# Nanobody design review: a DUF5615 domain-containing protein

Target, a DUF5615 domain-containing protein from candidate division MSBL1: MGKVKILADENVRREVVAILKNLEVNIEHVSEAGRRGLSDKKQLEYANKKGRAVLTHDADFTQISEKTENKGVIYVTKPVSAKREAKEVLDVVDSYEPKEIENLIIFVPQS

Starting nanobody, numbered sequentially along the chain: EVQLVESGGGLVQAGGFLRLSCELRGSTTNPNRMAWFRQAPGKEREFVAGMLGRTYYAEFVKGRFTISRDNAKSTVYLQMSSLKPEDTAIYFCARLVYAGVGSWEEAAKYWGRGTQVTVSS

Predicted starting complex, target first:
């Protein structure tokens, strides 16, 4: 009975990742994995290998995700504070099981 | 790709019961992100019930319908009870791809062809 695991794209602020780690969310930043600078397709392949949903600010990433099997995408649609972004991500982790989020693109903030 | 096949519609008297089924074909994915919509003649298609993390119901349902699933059969159901003539419509099953969007219809990408439900008074 696992929880959703996350790979944060390079444009996700370190503060967001730190907040989520303190809340015990299983999250890895692409810079921590040595994956900075890879194409969106390569980052998706890495996320899939590691069983991670992708947290991204990049609309182009969602277009690729519509065409390729994935472990879920959390798309941040507008700028919000790091605290708010982390809360939105936590709400997703608390609302979905890993199988439920597969191939789903979740737009945040939701309200 | 996903193909959705609805069944279980028909003619029923007011106060009656029906169970609609929607089978997912061409995918190994569980039927865990699904919704039912309906469209009466001359009206816009409207959300009835959905399953996306949790279950959701349109206000007009008022406890009369239940959405459920059977993962082994790759099937989602709409159990309808206390049917009223106002429930007469074509009922559509849909597969949800997006979440956190403005409407249930915007979340849906794949649609079935629909099944007719007719409730006589």
């Amino acid at each position: 009975m696992g929880k959703v695991k996350i790979l944060a794209d390079e444009n996700v602020r370190r503060e967001v990742v730190a907040i989520l780690k303190n809340l015990e969310v299983n999250i890895e930043h692409v810079s921590e994995a040595g994956r900075r600078g890879l194409s969106d397709k390569k980052q998706l392949e890495y996320a899939n290998k590691k069983g991670r949903a992708v947290l991204t600010h990049d609309a182009d990433f969602t277009q690729i995700s519509e065409k390729t099997e994935n472990k879920g995408v959390i798309y941040v649609t507008k700028p919000v504070s790091a605290k708010r972004e982390a809360k939105e991500v936590l709400d997703v982790v608390d609302s979905y099981e890993p199988k439920e989020i597969e191939n789903l693109i979740i737009f945040v903030p939701q309200s | 790709e996903v193909q959705l096949v609805e069944s279980g519609g028909g003619l029923v008297q007011a106060g009656g019961f029906l169970r609609l089924s929607c089978e997912l074909r061409g995918s190994t994915t569980n039927p865990n992100r699904m919704a039912w919509f309906r469209q009466a003649p001359g009206k816009e298609r409207e959300f009835v019930a959905g399953m996306l993390g949790r279950t959701y119901y349109a206000e007009f349902v008022k406890g009369r319908f239940t959405i459920s699933r059977d993962n082994a059969k790759s099937t989602v159901y709409l159990q309808m009870s206390s049917l009223k003539p106002e429930d007469t419509a074509i009922y559509f099953c849909a597969r949800l791809v997006y979440a956190g969007v403005g409407s249930w219809e915007e979340a849906a990408k794949y649609w079935g062809r629909g099944t007719q439900v007719t409730v006589s008074s």

Every structure and effect reported here came from prediction, and none was measured.

## CDR1, CDR2 and the start of CDR3

The first candidate was N32Y+L52M, in CDR1 and CDR2. The starting nanobody had no reliable pose, so neither original residue had known partners. With these mutations, predicted binding got much better, and the candidate became the reference. Tyr32 lay against the target's helical Lys99 and Glu100, and Met52 against its Tyr96. The ring plausibly offered a broad surface to those long side chains, though neither mutation could be credited alone.

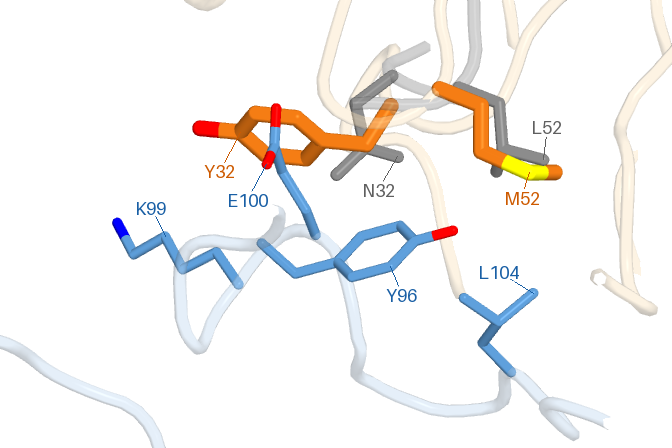
N32Y+L52M near target Tyr96, Lys99 and Glu100, with old side chains gray, new ones orange and target residues blue. Throughout, dashed lines are the polar contacts of just the one model drawn; the text goes by what most predictions agree on, which may be fewer bonds.

M52L+V97Q restored the leucine and altered CDR3. Met52 had touched target Tyr96, and Val97 had paired backbones with target Ile105. For this variant, the computed strength of binding grew, and both mutations were carried forward. Leu52 reached the target's Tyr96 and Glu100, while Gln97 kept the pairing and added a hydrogen bond to the target's Asn103 backbone. Either could have helped.

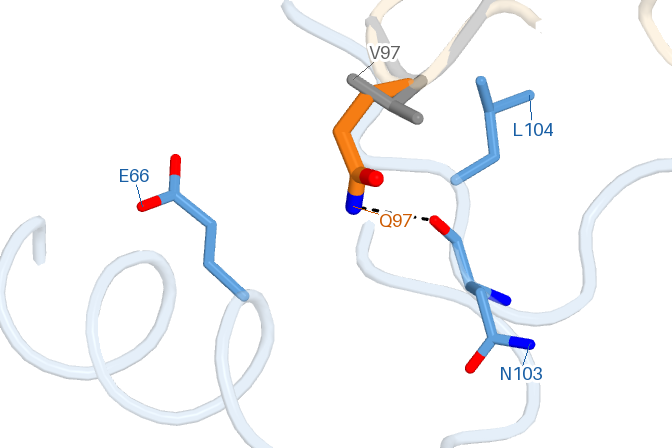
V97Q beside target Glu66, Asn103 and Leu104.

Next came R33Y+G53F. Arg33 in CDR1 had hydrogen-bonded to the backbone of target Glu100 and Glu102 and rested against Glu100 and Leu104. The backbone of Gly53 in CDR2 had also bonded to Glu100. The model expected binding to fall sharply. No dependable pose remained, perhaps because two links to the same acidic patch had been disturbed together.

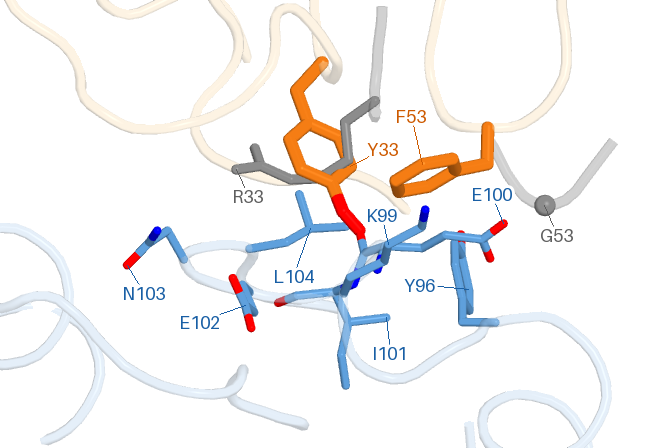
R33Y+G53F around target Tyr96, Glu100, Glu102 and Leu104.

## The target's strand and the acidic patch beside it

A99I enlarged a CDR3 residue that had nestled against target Leu104 and Ile106 and paired backbones with Ile105 and Phe107. Judged against the reference, it conferred greatly diminished predicted binding. Ile99 kept those contacts and also reached target Tyr96, so no lost contact explained the drop. A branched side chain may have crowded the space between the paired strands and their neighbors.

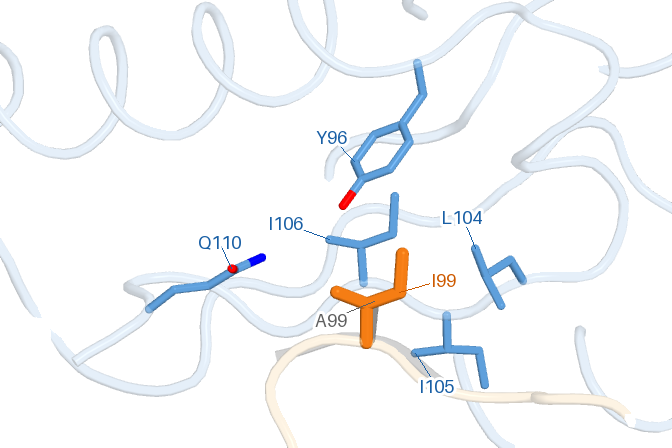
A99I among target Tyr96, Leu104, Ile105 and Ile106.

R33K+G53E changed the two binder residues that had bonded to target Glu100. Had it been adopted, the target would have been held far more weakly, according to the model. The nanobody could no longer be placed with confidence. Lysine has fewer hydrogen-bond donors than arginine, and a glutamate near target Glu100 might have been repelled.

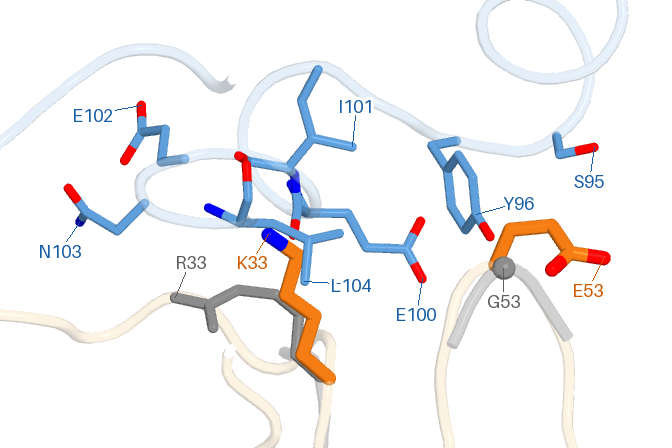
R33K+G53E laid onto the earlier design's pose, near target Tyr96, Glu100 and Glu102.

## CDR3 along the target's C-terminal stretch

G102P replaced a CDR3 glycine that had made no consistent contact with the target. Its predicted effect on binding was favorable, and it joined the reference. Pro102 rested against Ser111, the target's last residue. Proline also restricts the backbone, so it may have steadied the loop in a suitable shape.

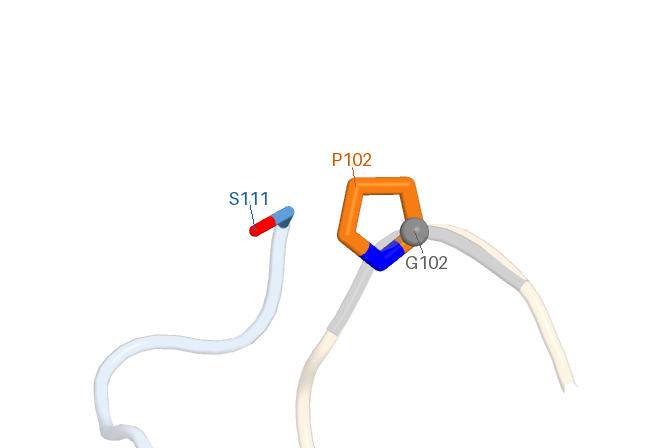
G102P next to target Ser111.

Q97E put a charge on the binder's Gln97, whose only steady contact in this reference was its backbone pairing with target Ile105. Here, modelled binding got worse. The pairing survived, which pointed to the side chain: a carboxylate probably sat poorly near target Glu66, and it could not donate hydrogen bonds as the amide could.

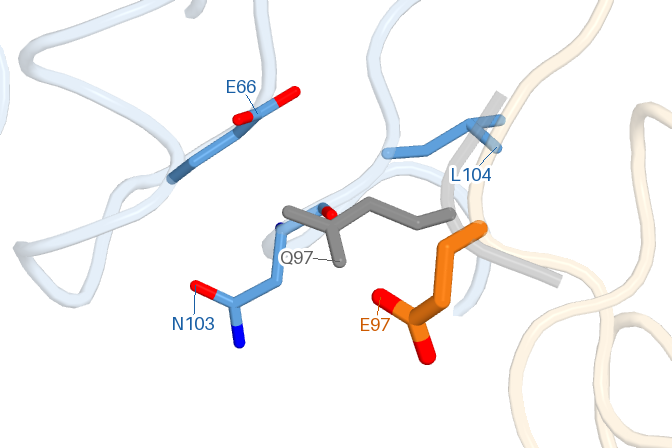
Q97E near target Glu66, Asn103 and Leu104.

Y98V+A99I changed adjacent CDR3 residues. Tyr98 had hydrogen-bonded to target Glu66 and lain across Glu66, Ile105 and Phe107, while Ala99 had faced target Leu104 and Ile106. The predicted strength of binding shrank greatly. Val98 kept the hydrophobic partners but lost Glu66, Ile99 again reached target Tyr96, and the binder's Arg33 lost its bond to Glu100. A99I had already been costly alone, so the tyrosine's share was unclear.

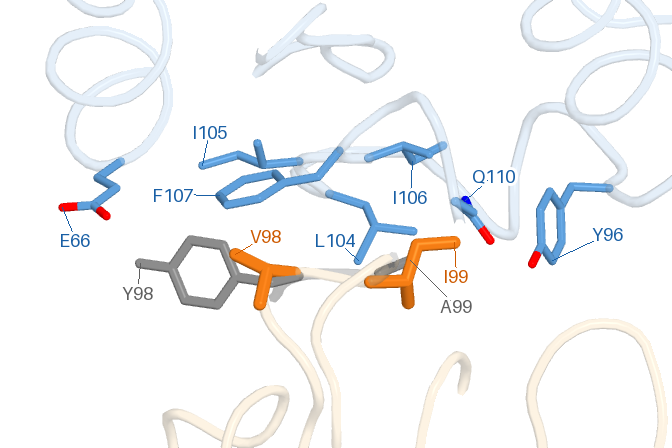
Y98V+A99I against target Glu66, Tyr96 and the strand from Leu104 to Phe107.

## Binder contacts at both ends of the strand

R33G+G100K removed the arginine that had gripped target Glu100, Glu102 and Leu104, and replaced a CDR3 glycine whose backbone had bonded to target Ser111. The model expected binding to fall steeply. Gly33 made no lasting contact, and the binder's Leu52 now touched Leu104. Lys100 kept a backbone bond to Ser111 and met target Ile106, Phe107 and Gln110. Either the missing arginine or the added bulk could have been responsible.

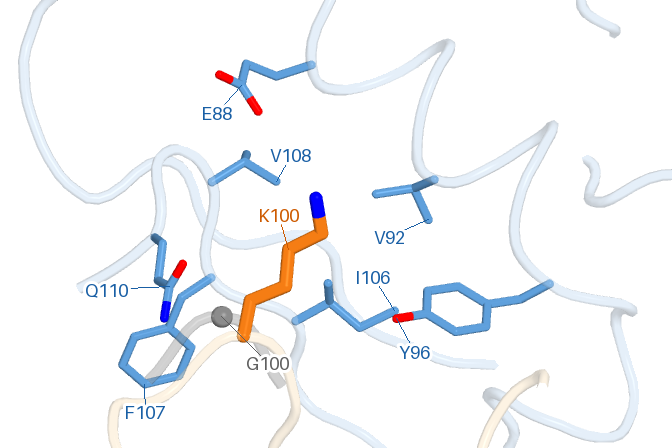
G100K near target Ile106, Phe107 and Gln110.

L52M, now on its own, changed the CDR2 leucine that had leaned on target Tyr96. Relative to the reference, it conferred much weaker predicted binding. Met52 touched the same tyrosine, so the contacts gave no explanation, though the more compact leucine may have fitted better. In hindsight, the first candidate's gain probably owed more to Tyr32.

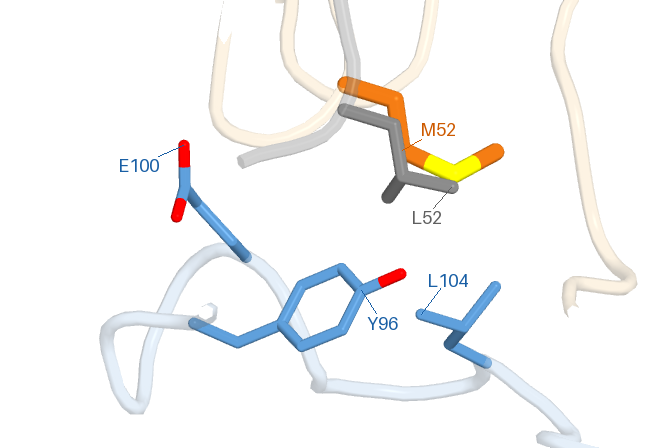
L52M beside target Tyr96, Glu100 and Leu104.

R33E+G100N reversed the charge of the binder residue bonded to target Glu100 and Glu102, and again replaced the glycine bonded to target Ser111. With it, the target was expected to be held more weakly. Glu33 still touched Glu100 and Leu104 but made no hydrogen bonds, and Asn100 traded Ser111 for target Phe107 and Gln110. In CDR2, Leu52 shifted from Tyr96 to Leu104, and Gly53 lost its bond to Glu100. The new contacts apparently did not make up for the lost ones.

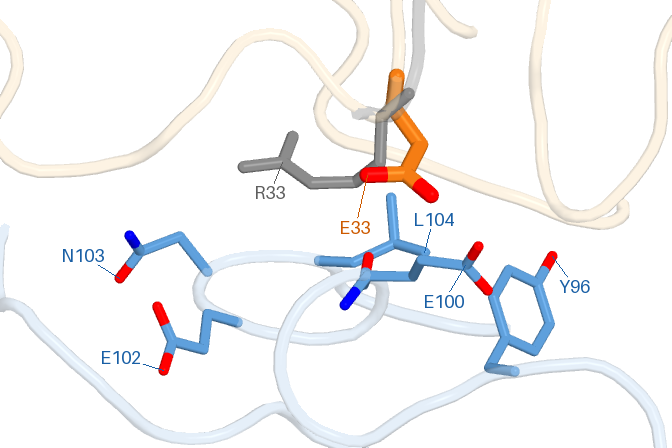
R33E facing target Glu100, Glu102 and Leu104.

## The middle of CDR3

A99V+V101W enlarged Ala99, which had sat against target Leu104 and Ile106, and Val101, which had touched target Phe107. The computed effect on binding was strongly unfavorable. Both new residues kept the same partners and gained none. Crowding at position 99 would have matched the isoleucine result, but the tryptophan may also have contributed.

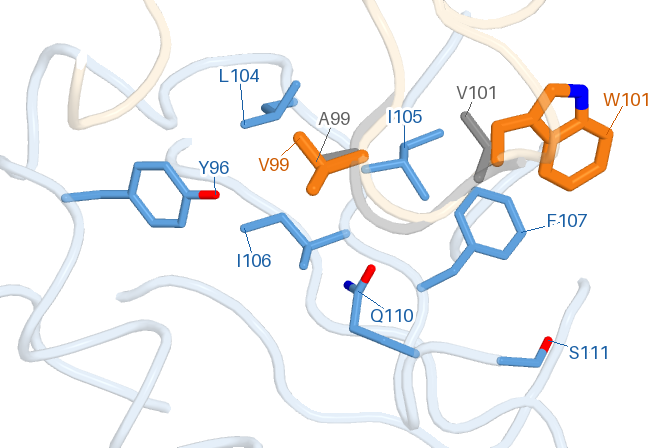
A99V+V101W along target Leu104, Ile106, Phe107 and Ser111.

A99L+P102N replaced that same strand-pairing alanine and the proline that had met target Ser111. For this pair, predicted binding got far worse, and no credible pose was found. Leucine is unbranched at its beta carbon, so any trouble at position 99 more likely came from size than from branching alone. Losing the proline could also have loosened the loop.

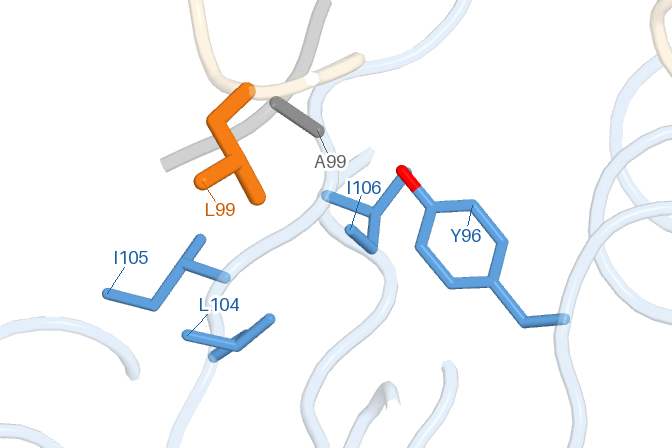
A99L near target Tyr96, Leu104 and Ile106.

## Around the target's Glu100

R33K, tested alone, kept the positive charge of the arginine that had bonded to the backbone of target Glu100 and Glu102. The modelled strength of binding shrank. Lys33 held on to Glu102 and Leu104 but lost Glu100, as did the binder's Gly53. New contacts from Leu52 to target Leu104 and from Gln97 to the target's Glu66 backbone did not compensate. Charge alone seemed insufficient, probably because arginine's forked tip can bridge two backbone carbonyls.

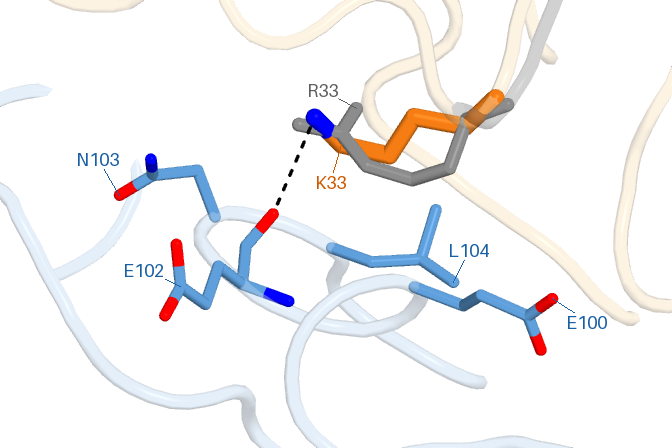
R33K beside target Glu100, Glu102 and Leu104.

Y32Q+P102A replaced the CDR1 ring that had covered target Glu100 and the CDR3 proline that had touched target Ser111. The model expected binding to fall a long way. Gln32 still reached Glu100 and also met target Lys99, whereas Ala102 had no stable partner. Losing the aromatic surface, the loop's stiffness or both may have been the cause.

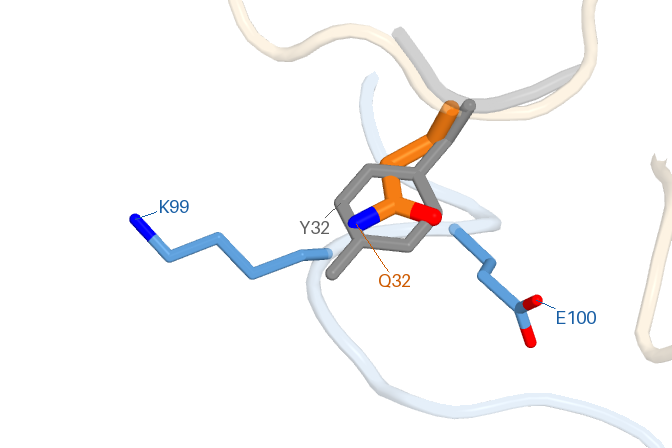
Y32Q against target Lys99 and Glu100.

G53H added a side chain where the CDR2 backbone had bonded to target Glu100. Judged against the reference, it conferred essentially no change in predicted binding, and it was not carried forward. His53 touched target Ser95 and Tyr96 and hydrogen-bonded to the tyrosine. Meanwhile, the binder's Arg33 exchanged Glu100 for Asn103, and Leu52 moved from Tyr96 to Leu104. Gains and losses apparently balanced, showing that this position could accommodate a ring.

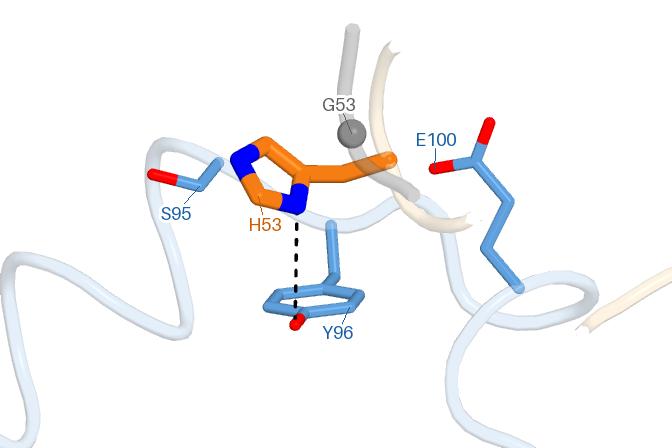
G53H near target Ser95, Tyr96 and Glu100.

R33Y+Q97L replaced the arginine bonded to target Glu100 and Glu102 and the glutamine paired with target Ile105. Had it been adopted, the predicted hold on the target would have been far weaker. Tyr33 nevertheless bonded to the backbone of target Lys99, Glu100 and Ile101, Leu97 kept the pairing and touched target Glu66, and the binder's Lys109 formed a salt bridge with Glu66. Leu52 again left Tyr96 for Leu104, and Gly53 lost Glu100. The contacts did not readily explain so large a drop, although losing a positive charge beside the acidic patch may have mattered.

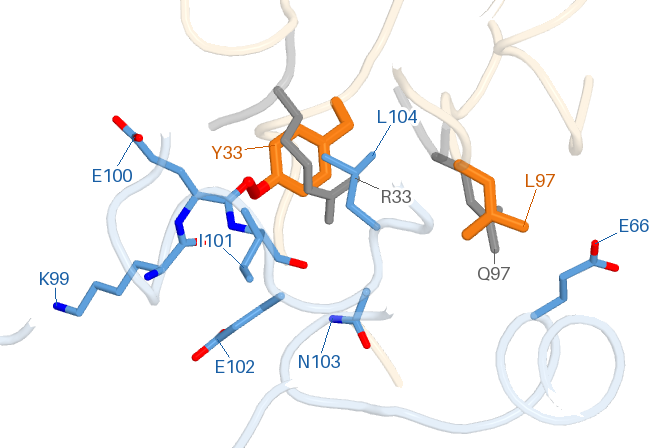
R33Y+Q97L near target Glu66, Lys99, Glu100 and Ile101.

## The resulting complex

The best design was the reference established by G102P, which differed from the start by N32Y+V97Q+G102P. It had a confidently modelled interface and far better predicted binding than the starting nanobody.

Its sequence: EVQLVESGGGLVQAGGFLRLSCELRGSTTNPYRMAWFRQAPGKEREFVAGMLGRTYYAEFVKGRFTISRDNAKSTVYLQMSSLKPEDTAIYFCARLQYAGVPSWEEAAKYWGRGTQVTVSS

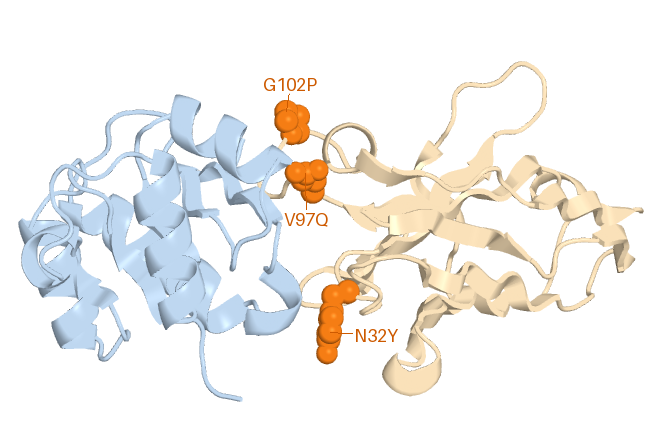
The whole final complex, with the target pale blue, the binder pale orange and the side chains that differ from the start as orange spheres.

## What this target wants from a binder

The predictions favored a CDR3 that paired with the target's strand, through backbone bonds from binder positions 97 and 99 to Ile105 and Phe107. Position 99 did best as alanine, and every candidate with a larger residue there fared far worse. At 97, neutral glutamine was preferred to glutamate, and proline beat glycine at 102, beside target Ser111. Tyr98 spanning target Glu66, Ile105 and Phe107, Gly100 bonding to Ser111 and Val101 touching Phe107 completed the loop's contacts, though none of these three was varied alone.

Around the target's Tyr96 and Glu100, the predictions favored Arg33 for its backbone hydrogen bonds, leucine at 52 and, less certainly, tyrosine at 32. Position 53 accepted glycine or histidine. The changes they argued most clearly against were bulk at 99, methionine at 52, negative charge at 97 and replacing Arg33, even with lysine.